Mutating a minibinder against a barstar family protein from Asaia

Target sequence: MSGIFELGSKEIPNNRESVVYYVPTGISGLEDFFNIFRTLLNFPSYFGFNWNAFDECITDLDWITYYEVWIVFSDTPNISERDLKILNNIMIDAVDHWSRTKEKNLSVVAPHGFLGAGITTK

Starting minibinder: SILDALEEVAKRFFKAGQYVKYSLVMHTVYKGEHGYLSEEELKAEHKELLAEVEAVEAELAAQ

Backbone model:
């Protein structure tokens, strides 16, 4: 079941149908954020290091063959408030997109208050 | 603790630009925290991962 979950509120999968990406803590600045995500999730070579490209990649995920994709944030990235708002919108929309298409499941784990984590999702 | 030692290895992978390895080690920590891996299994993982991060660090130092 796709969703955004608070750290510790859901069991993170350990099975063959899932891949889990742990985002490094202490990300500082947007360029670091894009480079780390590009490297960690193996974004395609057309990735242009901007929010539109990030949105396209996180909504595509075609190069990731696992059915269940989990992204785990152990802290909130240290990027501007404006960029955090954009990131929030993209991740919420991506989770919603995958919950509707059912071709893949995207689940995001985040600290309380980041990405809406801690708002009840039963 | 062994979990603290593994977290230190993850930080070393991060400093070395090895973000995929960082993620793998942190998932190993999660498995240890939640009883999926015994202390003996965690020590074995730590030994292997420590050797790997040391090799990566040595390669970077040689550049």
């Amino acid at each position: 079941m796709s969703g955004i979950f608070e750290l510790g509120s859901k069991e993170i999968p350990n099975n063959r149908e899932s891949v889990v990406y742990y985002v490094p803590t202490g990300i500082s600045g947007l360029e670091d954020f894009f480079n780390i995500f590009r490297t960690l999730l193996n974004f395609p070579s057309y990735f242009g290091f901007n929010w539109n490209a990030f949105d396209e990649c996180i909504t595509d995920l075609d190069w990731i063959t696992y059915y269940e994709v989990w992204i785990v944030f152990s802290d909130t990235p240290n990027i501007s408030e404006r960029d955090l708002k954009i990131l929030n919108n993209i991740m919420i929309d991506a989770v919603d997109h995958w919950s509707r298409t059912k071709e893949k499941n995207l689940s995001v784990v985040a600290p309380h208050g980041f990405l809406g984590a801690g708002i009840t999702t039963k | 603790s062994i979990l603290d030692a593994l977290e230190e290895v993850a930080k070393r992978f991060f400093k070395a630009g090895q973000y995929v390895k960082y993620s793998l080690v942190m998932h190993t920590v999660y498995k240890g925290e939640h009883g999926y891996l015994s202390e003996e299994e965690l020590k074995a993982e730590h030994k292997e991962l420590l050797a790997e991060v040391e090799a990566v660090e040595a390669e970077l130092a040689a550049q």

All structures and binding outcomes here are computed predictions, not measurements.

1. What happens when binder His27, in helix 2, is mutated to Asn? Predicted binding is greatly reduced. His27 lies against target Val20 and Tyr22 and hydrogen-bonds to Tyr22 and the Pro13 backbone. With Asn, no reliable complex emerges, perhaps because the smaller amide covers less of this patch.

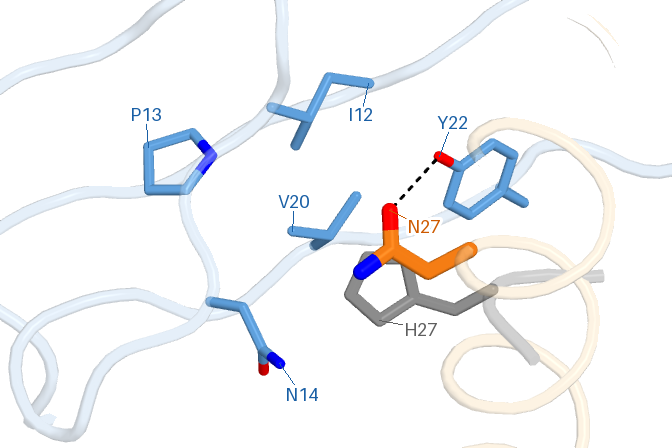
His27 to Asn near target Pro13, Val20 and Tyr22, with the old side chain gray, the new one orange and target residues blue. These views use one predicted model apiece and draw its polar contacts as dashes; a bond that most other predictions lack is treated as absent in the text.

2. How does the binder fare with Tyr19 to Glu in helix 2 and Tyr36 to His in a loop? It comes out far behind in the prediction. Tyr19 rests on target Ile36 and Thr39, while Tyr36 hydrogen-bonds to target Glu11. The variant's position is uncertain. A charge probably suits Ile36 poorly, but either mutation could be responsible.

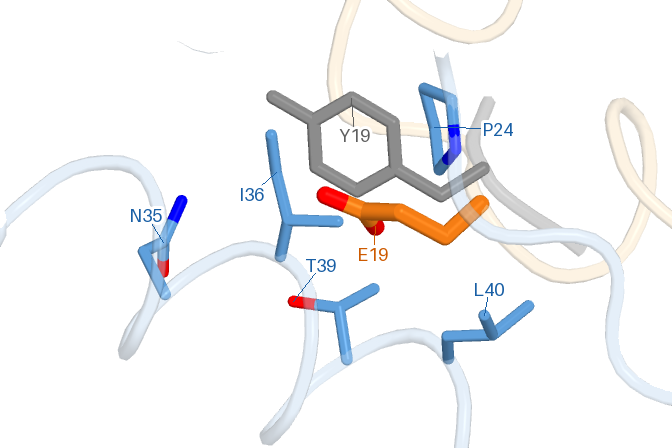
Tyr19 to Glu, overlaid on the earlier pose, near target Ile36 and Thr39.

3. What about binder Tyr22 to Ile, in helix 2, with Tyr36 to Arg? The pair is expected to reduce affinity sharply. Binder Tyr22 sits against target Tyr22 and Pro24, rings that suit a flat aromatic partner. Losing that fit, or changing Tyr36's bond to target Glu11, may explain why no clear binding mode remains.

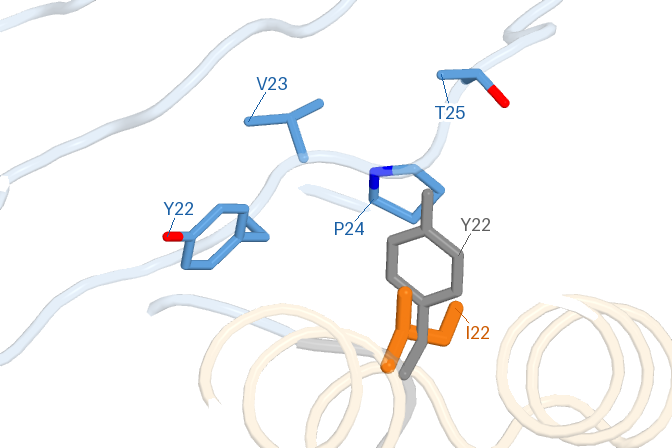
Tyr22 to Ile, overlaid on the earlier pose, near target Tyr22 and Pro24.

4. What if both positions stay aromatic, with binder Tyr19 to Phe and Tyr22 to Trp? Predicted binding falls steeply. Phe lacks the hydroxyl beside target Ile36 and Thr39, and Trp brings more bulk toward target Tyr22 and Pro24. The complex cannot be modelled reliably, so aromatic character alone seems insufficient.

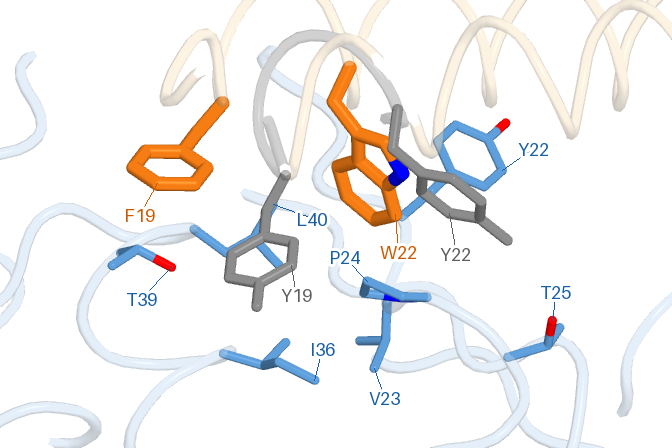
Tyr19 to Phe and Tyr22 to Trp near target Tyr22, Pro24, Ile36 and Thr39.

5. What follows from swapping charges in binder helix 1, Glu7 to Arg and Lys11 to Glu? Predicted binding is improved, and both mutations enter the baseline, the best design so far. Neither original residue touches the target steadily, nor does Arg7, and binder Glu11 only grazes target Thr25. These contacts do not explain the gain.

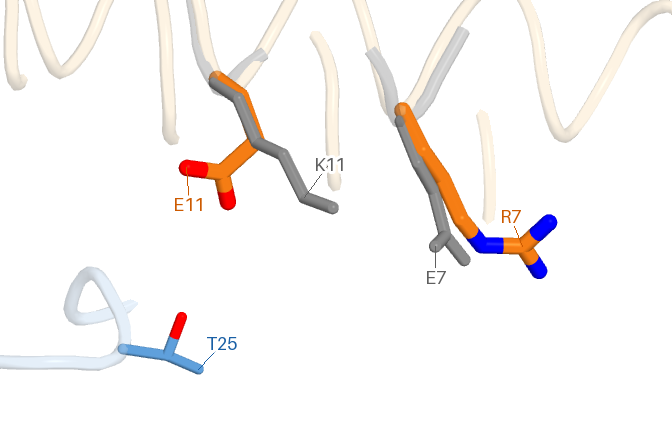
Glu7 to Arg and Lys11 to Glu, shown with target Thr25.

6. How do binder Ser23 to Asn and His27 to Gln perform together? They come out well behind the baseline in the prediction. Ser23, in helix 2, nestles against target Tyr22 and hydrogen-bonds to its backbone. No dependable pose is found with the two amides. Asn may crowd that strand, or Gln may replace the His27 ring poorly.

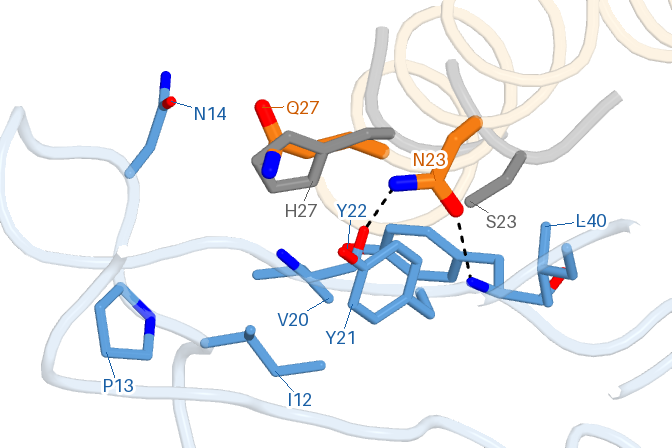
Ser23 to Asn and His27 to Gln near target Pro13, Val20 and Tyr22.

7. What is the effect of binder Tyr19 to Leu with neighboring Val20 to Ile? A large drop in affinity is expected. Tyr19 covers target Ile36 and Thr39, whereas binder Val20 only brushes Thr39 and Leu40. Both replacements are hydrophobic, yet the variant has no convincing placement, suggesting that shape matters on this target helix.

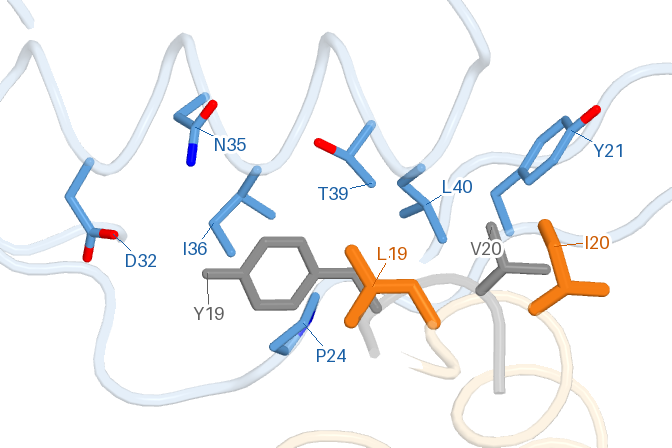
Tyr19 to Leu and Val20 to Ile near target Ile36, Thr39 and Leu40.

8. And binder Tyr19 to Asp with His27 to Leu? Predicted binding is much reduced, with no trustworthy complex. Asp puts a short, charged group where a ring met target Ile36, and Leu cannot make His27's hydrogen bonds to target Pro13 and Tyr22. Either could account for the loss.

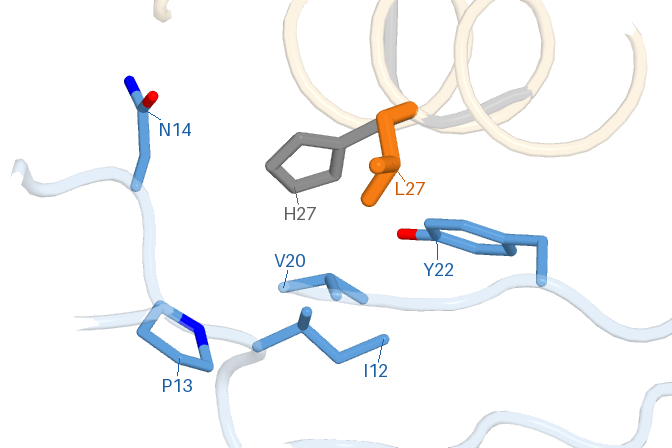
His27 to Leu, overlaid on the earlier pose, near target Pro13, Val20 and Tyr22.

9. What does binder His27 to Asn do now, with Arg7 and Glu11 present? Predicted binding is essentially unchanged, and the baseline keeps His. Asn loses the bonds to target Pro13 and Tyr22, but bonds to the target Val20 backbone and still lies against Tyr22. The contrast with round 1 shows that a mutation's effect can depend on the surrounding sequence.

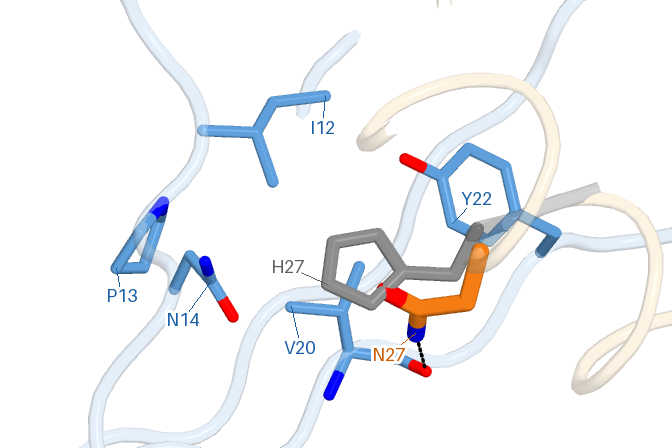
His27 to Asn near target Pro13, Val20 and Tyr22.

10. Where do binder Glu11 to Asp and Met26 to Phe leave the design? Far behind in the prediction. Glu11 hardly reaches target Thr25, while Met26, in helix 2, leans on target Tyr22. The variant's pose is unresolved. A rigid ring may fit worse than flexible Met, though Asp could contribute.

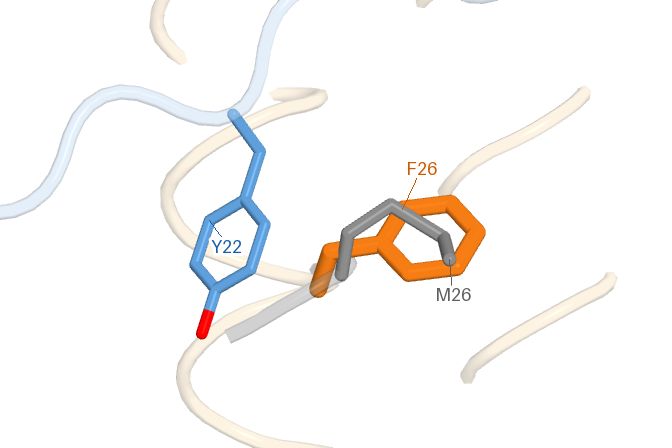
Met26 to Phe beside target Tyr22.

11. What if binder Met26 to Phe is paired with Tyr36 to His instead? This too is expected to reduce affinity greatly, and no reliable pose appears. Two losses with Phe26 suggest that it fits poorly against target Tyr22, but the shorter His36 may also fail to reach target Glu11.

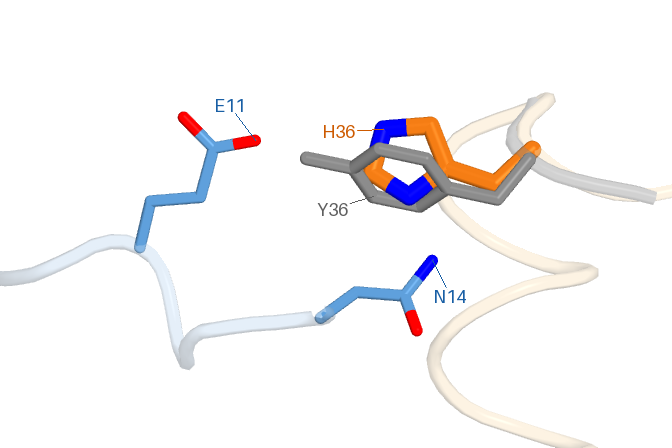
Tyr36 to His, overlaid on the earlier pose, near target Glu11 and Asn14.

12. What does binder Phe14 to Asn, in helix 1, do alone? It comes out ahead in the prediction and joins the baseline. Phe lay against target Pro24, whereas Asn hydrogen-bonds to the Thr25 backbone. Binder Glu11 now bonds to Thr25 too, binder Tyr19 reaches Pro24, and binder Tyr22 reaches Val23, although His27 loses its bond to target Pro13. A small polar group apparently suits this target loop and lets neighbors settle closer.

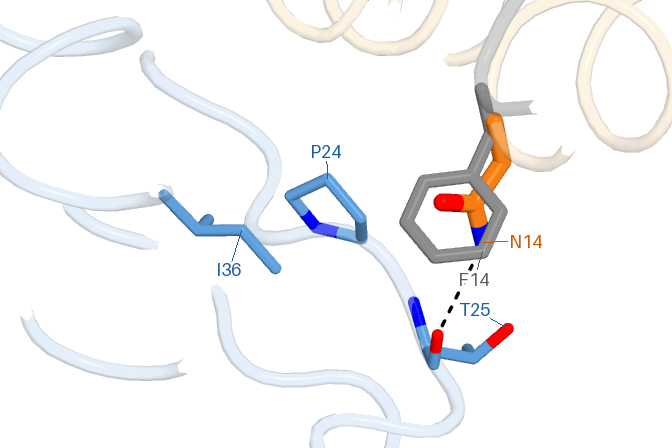
Phe14 to Asn near target Pro24 and Thr25.

13. How does binder Glu11 to Ser compare? The prediction is about level, so Glu stays. Ser makes no lasting target contact, giving up the bond to Thr25, and binder His27 loses its bond to target Tyr22. Neither bond seems essential in this background.

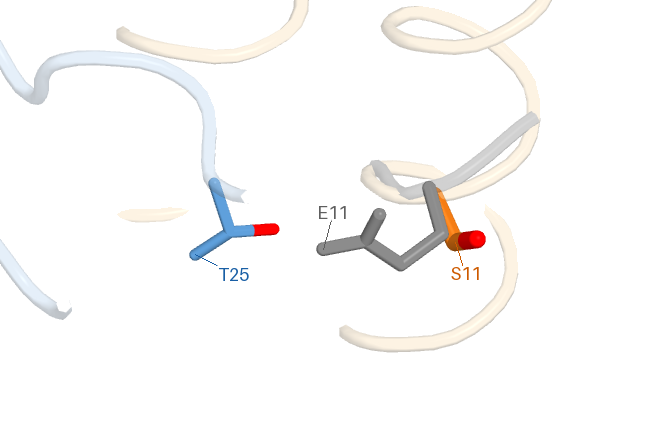
Glu11 to Ser beside target Thr25.

14. What comes of binder His27 to Tyr with Leu49 to Phe in helix 3? The pair is expected to enhance affinity, and both are carried forward. Tyr27 still lies on target Val20 and Tyr22, and trades the hydrogen bond to Tyr22 for one to the Pro13 backbone. Its longer reach plausibly helps. Position 49 makes no steady target contact either way, but an indirect contribution cannot be excluded.

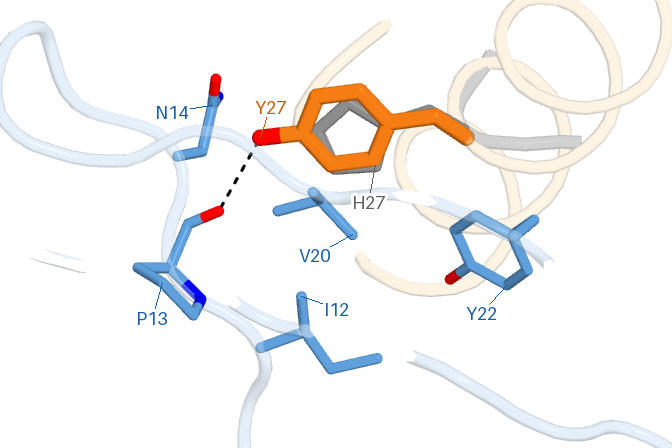
His27 to Tyr near target Pro13, Val20 and Tyr22.

15. How does the design respond to binder Tyr19 to Trp and Lys31 to Glu, both in helix 2? Predicted binding is strongly reduced. Trp keeps target Pro24, Ile36 and Thr39 and adds Asn35. Glu31 hydrogen-bonds to target Asn14, which Lys merely rested against, and binder Tyr27 bonds to it as well. The contacts leave the loss unexplained: more of them need not mean a better design.

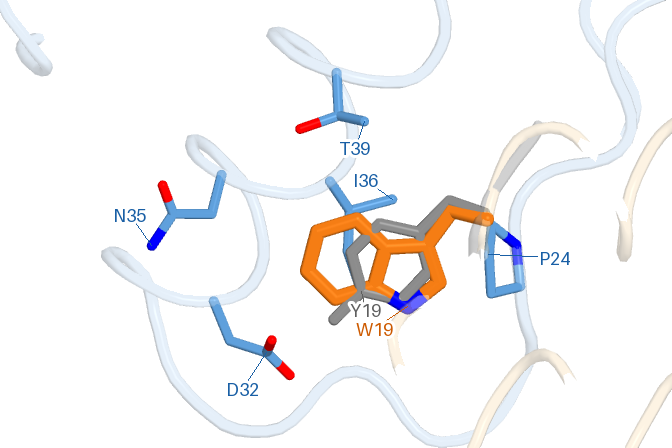
Tyr19 to Trp near target Pro24, Asn35, Ile36 and Thr39.

16. What about binder Tyr27 to Met with Tyr36 to Phe? The variant lands far behind in the prediction. Met keeps target Val20 but loses Tyr22 and the Pro13 bond, while Phe touches target Glu11 without bonding to it. Binder Tyr30 and Glu11 lose their bonds to target Ile12 and Thr25. New backbone bonds from binder Tyr22 and Ser23 apparently cannot offset the removal of two hydroxyl-bearing side chains.

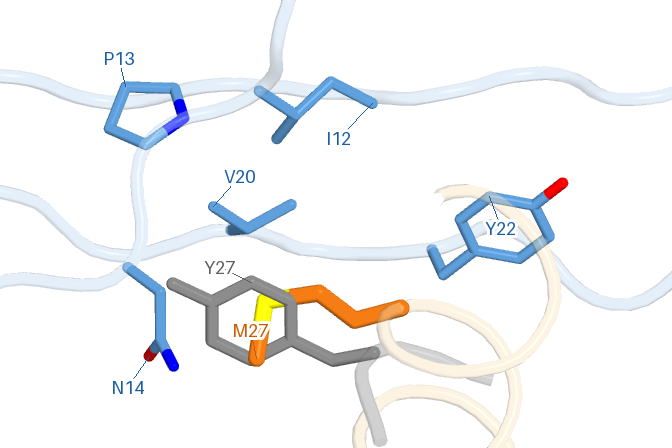
Tyr27 to Met near target Pro13, Val20 and Tyr22.

17. What results from binder Tyr30 to Val, in helix 2, with Tyr36 to Arg? Affinity is expected to drop sharply. Tyr30 lies on target Ile12 and hydrogen-bonds to its backbone, whereas Val touches target Tyr22 instead. Arg36 turns the hydrogen bond with target Glu11 into a salt bridge and still meets target Asn14. Losing Ile12 is a plausible cause, though the mutations are not separated.

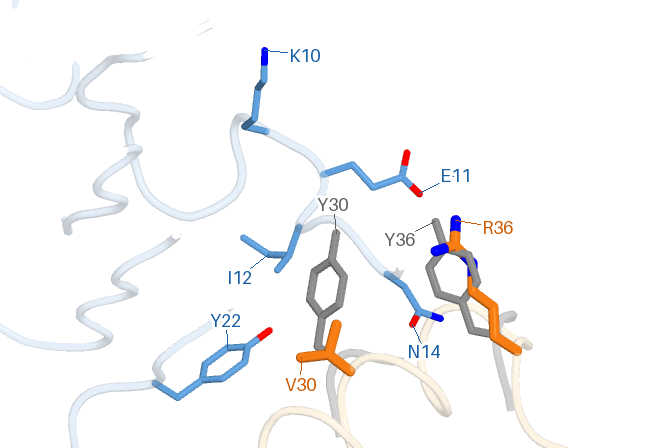
Tyr30 to Val and Tyr36 to Arg near target Glu11, Ile12, Asn14 and Tyr22.

The best design is the baseline from round 14, carrying Glu7 to Arg, Lys11 to Glu, Phe14 to Asn, His27 to Tyr and Leu49 to Phe. It comes out far ahead of the start in the prediction, with a confidently modelled interface.

Final minibinder: SILDALREVAERFNKAGQYVKYSLVMYTVYKGEHGYLSEEELKAEHKEFLAEVEAVEAELAAQ

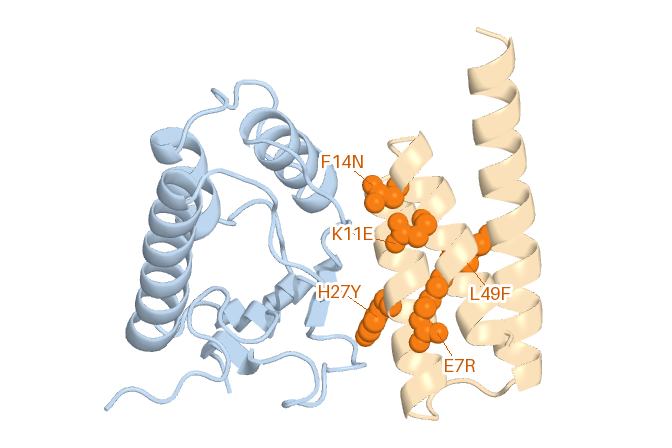
The final complex, target pale blue and binder pale orange, with side chains that differ from the start as orange spheres.

For this target, the predictions favor a tyrosine-rich helix 2. Binder Tyr19 covers target Pro24, Ile36 and Thr39, while binder Tyr22, small Ser23 and flexible Met26 gather around target Tyr22. They also favor side chains that hydrogen-bond to the target's loop backbone: binder Asn14 to Thr25, Tyr27 to Pro13 and Tyr30 to Ile12. Binder Tyr36 bonds to target Glu11 and, with Lys31, rests against target Asn14. Binder position 11 accepts Glu or Ser.

The predictions favor Asn over bulky Phe at binder position 14, and argue against Phe at 26 or replacing the tyrosines at 19, 22, 27, 30 and 36, even with other aromatics where these were tried. Those replacements all came in paired mutations, so the caution applies more firmly to the combinations than to any single residue.